The target was the transcription elongation factor GreA from Candidatus Falkowbacteria.

Target sequence: MSDHIILTEEGKVKLEKELEQIKKVRLPAVIEKIEQAKEMGDLSENAEYHDAKDEQGLMMARASEIEGCLKIAIISEPNTSTDEVGMGSCFIAEDATGNRKEYTVVGFNEADPAVGRISNESPIGQAFMNKKPGETVEFEAPRGTIVFKIIEIK

Starting minibinder sequence: MTEAQRLRRFGRRARREHPAYYRASRRRLRELGLDRGSSPVAELLLNRRIQNWYAAAELAAPPD

Co-folded model of the target and the binder:
């Protein structure tokens, strides 16, 4: 198994900025909300207090995730080849019914499936990595195996 | 509804409707070093990532 996580340079910068925003802006704000909720008394039944604690925990856990990723991150050079799919590649794939879809492989923080930006960490992104035009790939999805053929890398 | 509440709801639905896929997704997250403990909040972060993967897979599926 790999000892590292692959990021684009832009992805690393975005994660560093998110971490700073969490630590310098979001955590202080939610801590203030927690203190305000404590002024209401009975914390065991205070919904505002428990919601704020959940959000604080989510922020702290996200910060820890980012820190862990950055410790083991390797910056991937932009893929300039059209011979195989890599980080940043934009390509056309055809499903089993003949429908063609355009995908771009990106890091998790840049993923947006609705517009074809798929994470290199996701099952679909992993299936395409290092594959060439003409190759057939498959990956597991909630409702079964999906099959694509790579038509071209743009 | 807060993001934490939405992510809990997603997780319950995913485990109920597609348990094998949810388990496989959790395995993959551990392999990537992203499964950072067993606290309720850690589960929310995992569900956020799995929700993204689930959406990508649903959009990729051919219509039957």
């Amino acid at each position: 198994m790999s000892d590292h996580i692959i990021l684009t340079e832009e992805g690393k910068v975005k994660l560093e900025k998110e971490l700073e925003q969490i630590k310098k802006v979001r955590l202080p704000a939610v801590i203030e909300k927690i203190e305000q909720a404590k002024e209401m008394g009975d914390l065991s039944e205070n919904a505002e207090y428990h919601d704020a604690k959940d959000e604080q925990g989510l922020m702290m856990a996200r910060a820890s995730e980012i820190e862990g990723c950055l410790k083991i991150a390797i910056i991937s050079e932009p893929n300039t080849s059209t011979d195989e799919v890599g980080m940043g590649s934009c390509f056309i794939a055809e499903d089993a019914t003949g429908n063609r879809k355009e995908y771009t492989v990106v890091g998790f923080n840049e993923a947006d499936p609705a517009v074809g930006r798929i994470s290199n960490e996701s099952p679909i992104g992993q299936a395409f990595m290092n594959k060439k035009p003409g190759e057939t790939v498959e990956f597991e999805a909630p409702r079964g195996t999906i099959v694509f053929k790579i038509i071209e890398i743009k | 509804m807060t993001e934490a509440q939405r992510l809990r709801r997603f997780g319950r639905r995913a485990r109920r409707e597609h348990p094998a896929y949810y388990r496989a997704s959790r395995r993959r997250l551990r392999e990537l070093g992203l499964d950072r403990g067993s606290s309720p909040v850690a589960e929310l972060l995992l569900n956020r990532r799995i929700q993204n993967w689930y959406a990508a897979a649903e959009l990729a599926a051919p219509p039957d």

All structures and binding outcomes described here were predicted computationally, and none was measured.

The first variant, Y21F+L45I+A61Y, ranked lower than the starting design. Phe21 still lay against target Ala141 and Pro142, and Tyr61 reached target Arg143 and Ile146, which alanine had only grazed. However, Ile45 lost the leucine's contact with target Leu58, and binder Arg49 lost its salt bridge to target Glu121. These losses may have outweighed the gains, but no single mutation could be blamed.

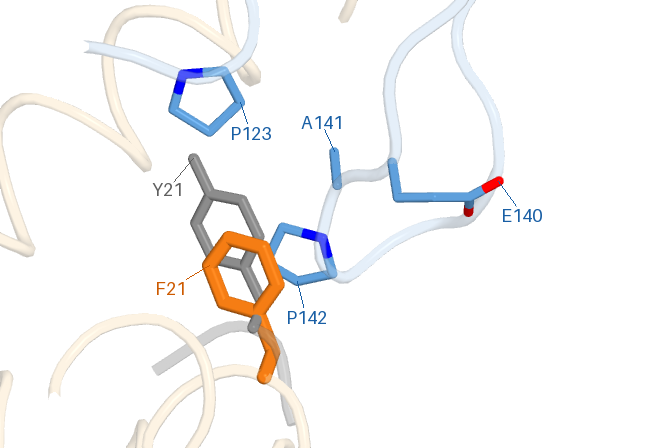
Y21F, with the old side chain in gray, the new one in orange, and target Pro123, Glu140, Ala141 and Pro142 in blue. Each close-up shows one of several predicted models, with close polar atoms joined by dashes; some don't hold up in repeat predictions, and the text doesn't count them.

E31I, in helix 2, decreased predicted affinity. Glu31 had no stable partner, whereas isoleucine touched target Asp3 and Ile5. Helix 3 meanwhile gave up contacts with target Leu58, Pro113 and Glu121, suggesting that the new packing came at the expense of the existing interface.

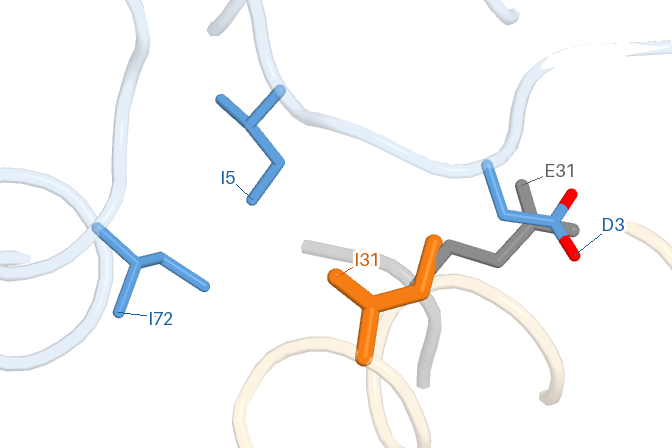
E31I near target Asp3, Ile5 and Ile72, with the old binder superimposed on the new pose.

E58S was predicted to be neutral. Binder Glu58 had formed a salt bridge with target Arg143, and serine offered nothing in its place, so this ion pair appeared dispensable. The starting design remained the running best.

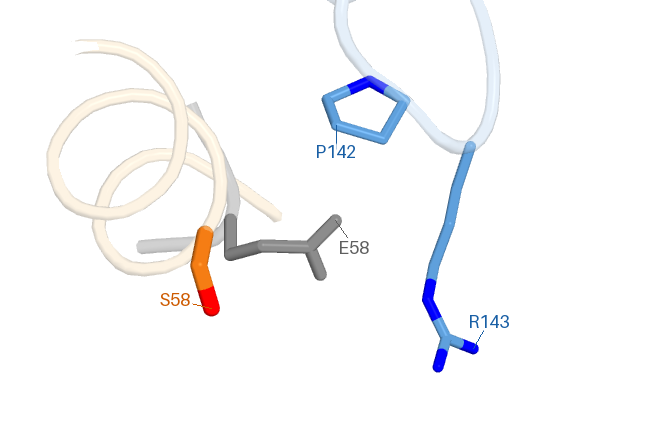
E58S beside target Pro142 and Arg143.

A4S+R28W+L45F was a poorer predicted binder. Ser4 gained hydrogen bonds to target Glu55. Trp28 traded the arginine's packing against target Pro123 for contact with Gln126 and a hydrogen bond to the Glu121 backbone. Phe45 kept target Ala61 but touched Glu65 instead of Leu58, which binder Leu44 also released. The new polar contacts may not have compensated for this lost nonpolar packing.

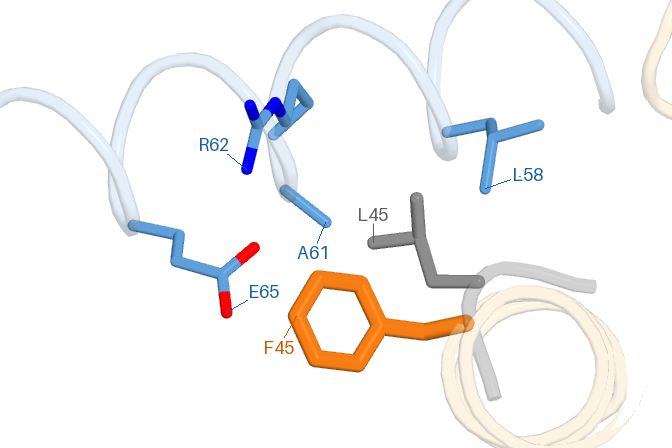
L45F among target Leu58, Ala61, Arg62 and Glu65.

L34V+Y54D+A55M left predicted affinity essentially unchanged and was not retained. Asp54 still lay against target Pro142, as tyrosine had, and the longer Met55 packed against target Pro113, which alanine had scarcely reached. In the binder's loop, Val34 lost only a marginal contact with target Glu121.

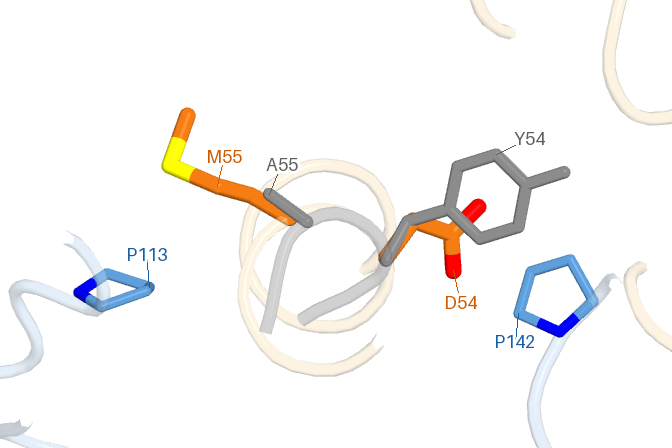
Y54D+A55M with target Pro113 and Pro142.

E3D+Q5R+E58I ranked level with the starting design and was set aside. Asp3 and Arg5 formed new salt bridges with target Arg26 and Asp51, respectively, although Asp3 remained near the like-charged target Glu55. Ile58 could not pair with target Arg143, and binder positions 3 and 44 no longer touched target Leu58. The gains and losses either cancelled or mattered little.

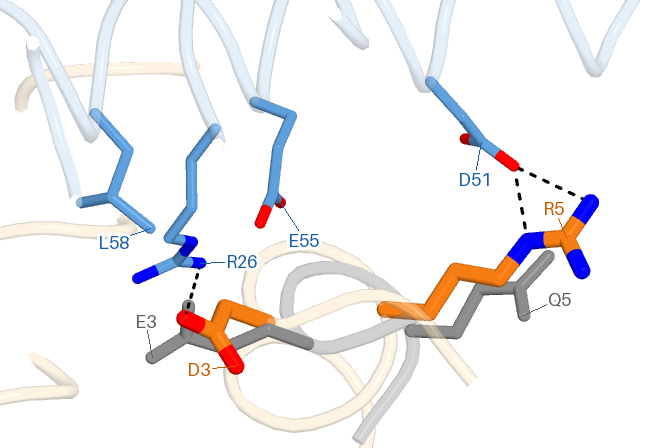
E3D+Q5R with target Arg26, Asp51, Glu55 and Leu58.

Y21W increased predicted affinity and became the running best. Like the tyrosine, this helix 2 tryptophan rested against target Ala141 and Pro142, but it also donated a hydrogen bond to the backbone of target Glu140. A broad indole ring with an NH donor plausibly suited this stretch of small side chains and accessible backbone. Farther away, binder Glu3 gained a salt bridge to target Arg26.

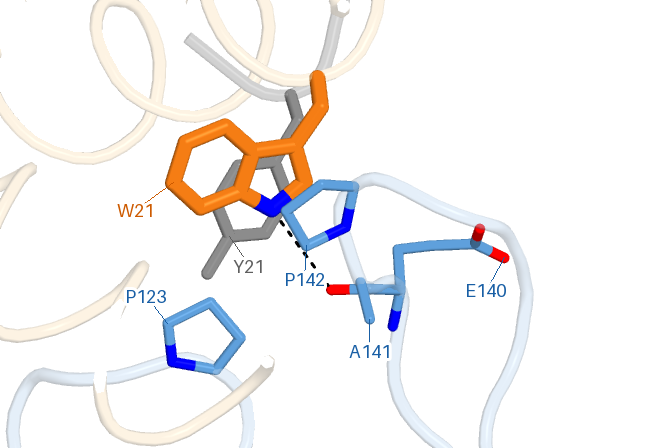
Y21W with target Pro123, Glu140, Ala141 and Pro142.

On the Y21W background, V41A was predicted to be neutral and was not kept. Alanine sat against target Gly57 just as valine had, so the extra methyl groups seemed unnecessary. New contacts elsewhere, including a salt bridge from binder Arg48 to target Glu18, brought no evident advantage.

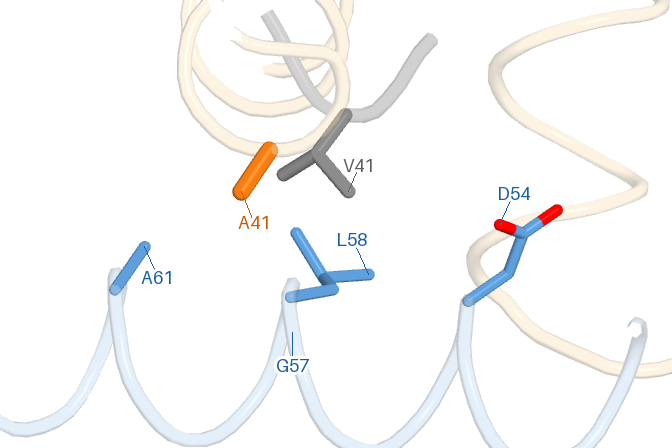
V41A with target Asp54, Gly57, Leu58 and Ala61.

W21F+L32Q+A56I was computed to be strongly unfavorable. Phe21 retained target Pro142 but lost both Ala141 and the hydrogen bond to Glu140, which its ring could not donate. The polar Gln32 gave up the leucine's packing against target Glu121, and Ile56, though larger than alanine, hardly reached target Pro113. Each mutation eroded a contact, so any of them could have contributed.

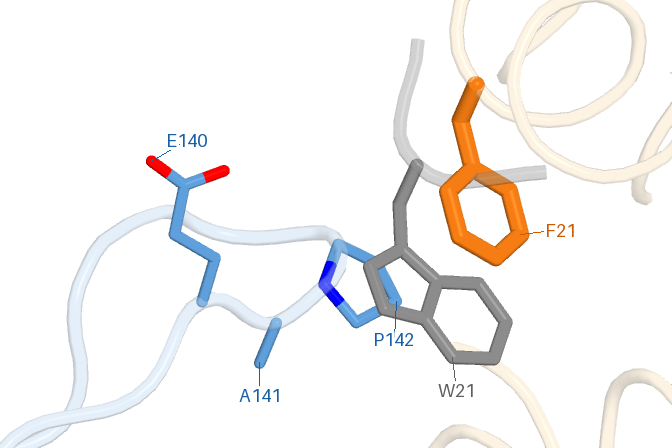
W21F beside target Glu140, Ala141 and Pro142.

Predicted affinity decreased sharply with R28K. Arg28 had lain against target Pro123, whereas lysine found no lasting partner. Binder His18 also lost its hydrogen bond to the backbone of target Pro142, and binder Trp21 lost contact with target Ala141. Because the charge was conserved, the arginine's reach and flat guanidinium group were probably what helped seat helix 2.

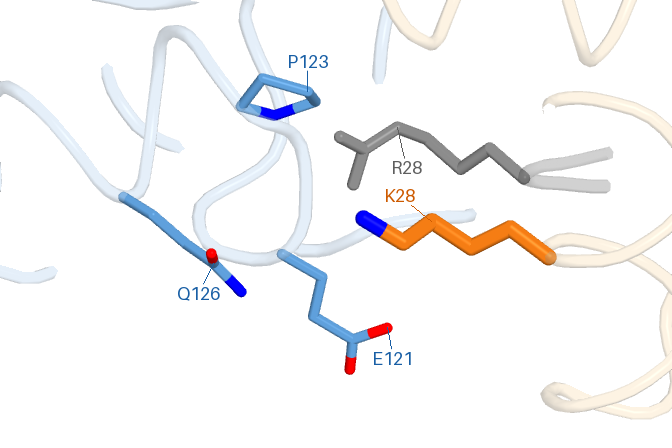
R28K with target Glu121, Pro123 and Gln126.

V41A+Q51L+N52E was a better predicted binder, and these mutations joined Y21W in the running best. Asn52 had touched only target Pro113, while the longer Glu52 also reached Ala111 and hydrogen-bonded to Ser119. Binder Leu34 gained contact with target Phe108 as well. Position 51 had no stable contact before or after, and V41A, still against target Gly57, had been neutral alone. N52E was thus the likeliest contributor, although it was not tested separately.

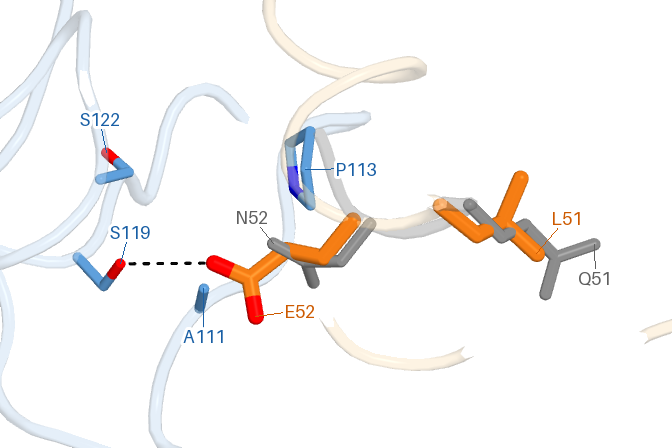
Q51L+N52E with target Ala111, Pro113, Ser119 and Ser122.

W21I+R36K+E52S ranked far lower than the new running best. Ser52 lost the hydrogen bond to target Ser119 and nearly all packing against Ala111 and Pro113. Ile21 still touched target Ala141 and Pro142, though presumably with less surface than an indole, and neither residue at binder position 36 engaged the target. The smaller side chains at positions 21 and 52 were the probable causes.

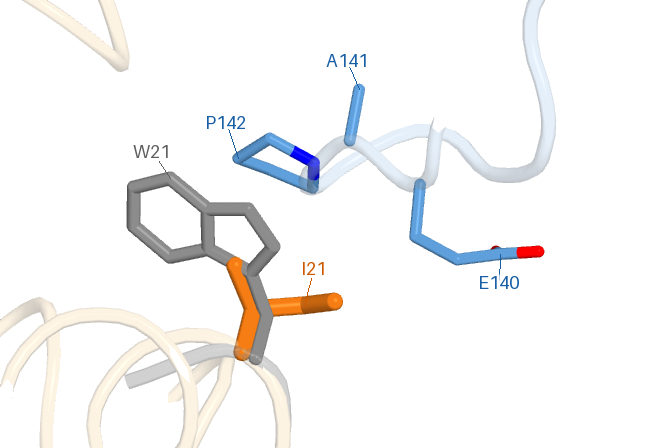
W21I beside target Glu140, Ala141 and Pro142.

L32P+R48H+A56V was predicted to be highly deleterious. Val56 kept target Pro113 and added Ile124, and His48 removed a positive charge from beside target Arg62. Against this, Pro32 lost the leucine's contact with target Glu121, binder Leu34 and Arg49 both left target Phe108, and binder Glu52 lost its hydrogen bond to target Ser119. Proline may have distorted helix 2, although its effect was not isolated.

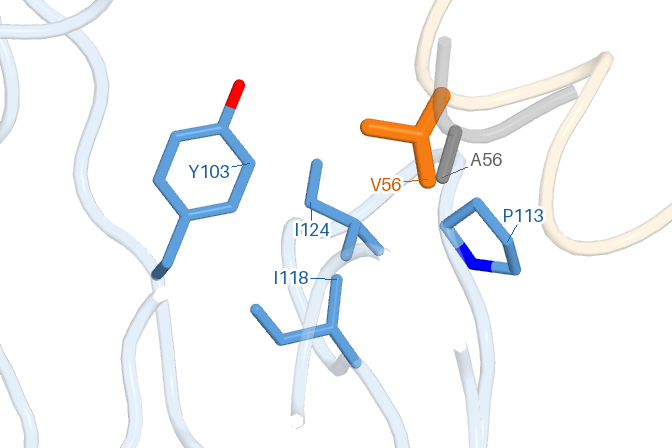
A56V among target Tyr103, Pro113, Ile118 and Ile124.

A41V+L46A+E52S decreased predicted affinity. Val41 stayed against target Gly57, and position 46 had no stable target contact either way. Ser52 again fell short of target Ser119 and only brushed Ala111 and Pro113, supporting a role for the glutamate. Truncating Leu46 might also have loosened the binder's own packing, since neighboring Leu45 lost target Arg62 and Glu65.

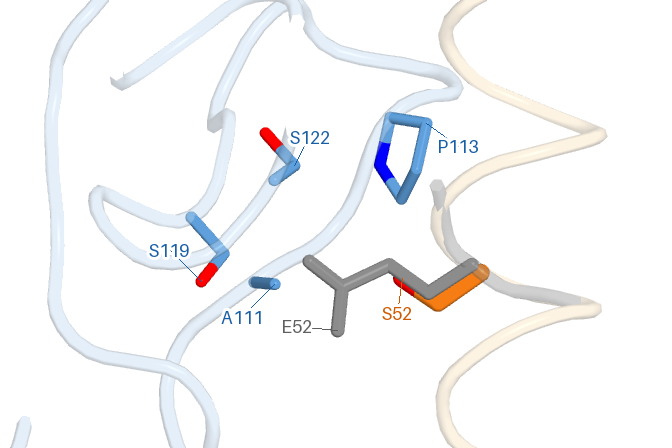
E52S with target Ala111, Pro113, Ser119 and Ser122.

Y54V was computed to be unfavorable. Valine kept little of the tyrosine's contact with target Pro142, and binder Arg28, Glu52 and Ala55 lost interactions with target Pro123, Ser119 and Pro113, respectively. Aspartate had been tolerated here in an earlier combination, so loss of the ring alone was an unlikely explanation. The β-branched valine may instead have fitted poorly in helix 3.

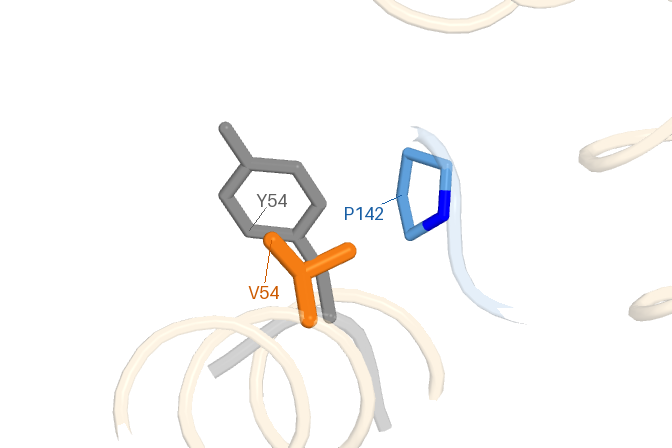
Y54V beside target Pro142.

R9E+A55R+L59R ranked about the same as the running best and was not carried forward. Position 9 remained free of stable target contacts, and Arg55 touched target Pro113 as alanine had. Arg59 exchanged the leucine's packing against target Pro113 for contact with Ala114 and hydrogen bonds to the backbones of both, apparently an even trade.

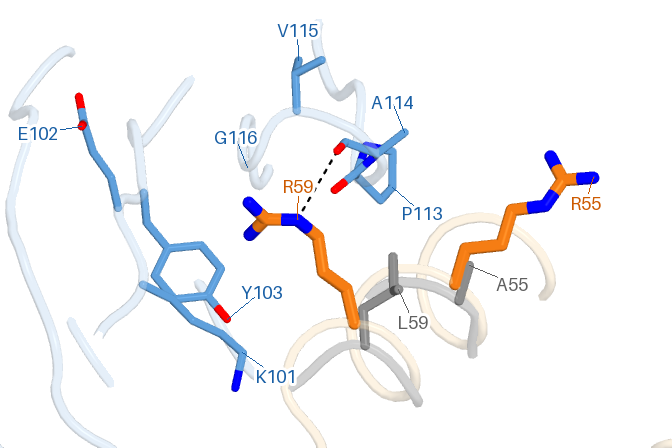
A55R+L59R with target Lys101 to Tyr103 and Pro113 to Gly116.

M1Q had no appreciable effect on predicted affinity and was not adopted. Neither methionine nor glutamine at the binder's N terminus made lasting contact with the target.

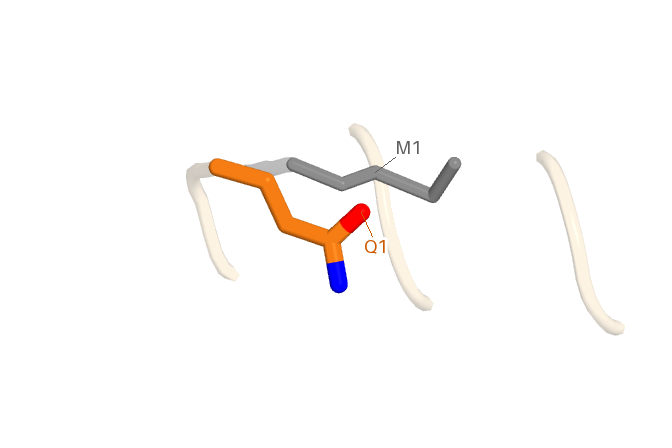
M1Q, with no target residue near enough to be drawn.

The best design overall was Y21W+V41A+Q51L+N52E, which ranked far higher than the starting design and had a confidently predicted interface.

Final sequence: MTEAQRLRRFGRRARREHPAWYRASRRRLRELGLDRGSSPAAELLLNRRILEWYAAAELAAPPD

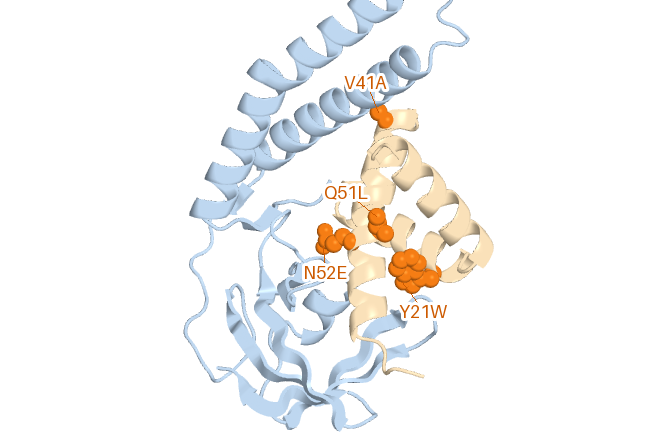
The final complex, with the target in pale blue, the binder in pale orange and the side chains that differ from the start as orange spheres.

Taken together, the predictions favored a binder that covered target Pro113, Pro123 and Pro142 using helices 2 and 3. Single mutations gave the clearest support to tryptophan at binder position 21, against target Ala141 and Pro142, and to arginine at position 28, against target Pro123. The tryptophan's hydrogen bond was absent from the final model, so its packing may have mattered more. Combined mutations suggested glutamate at position 52, long enough to reach target Ser119, and leucines at positions 32 and 45, against target Glu121 and Leu58. The final interface also included binder His18 on target Pro142, Trp53 on target Pro123, and salt bridges from Arg8 to target Asp54 and from Arg49 to target Glu65 and Glu121, though these binder residues were never varied.

The predictions disfavored lysine at binder position 28, isoleucine at 31 and valine at 54. Within combinations, they also disfavored phenylalanine or isoleucine at 21 and 45, glutamine or proline at 32, and serine at 52. Positions 1, 41 and 58 tolerated the mutations tested alone, and extra salt bridges from helix 1 brought no net gain in the combination that introduced them at positions 3 and 5. New contacts tended to be predicted as beneficial only when the existing packing on the target's prolines and Leu58 was preserved.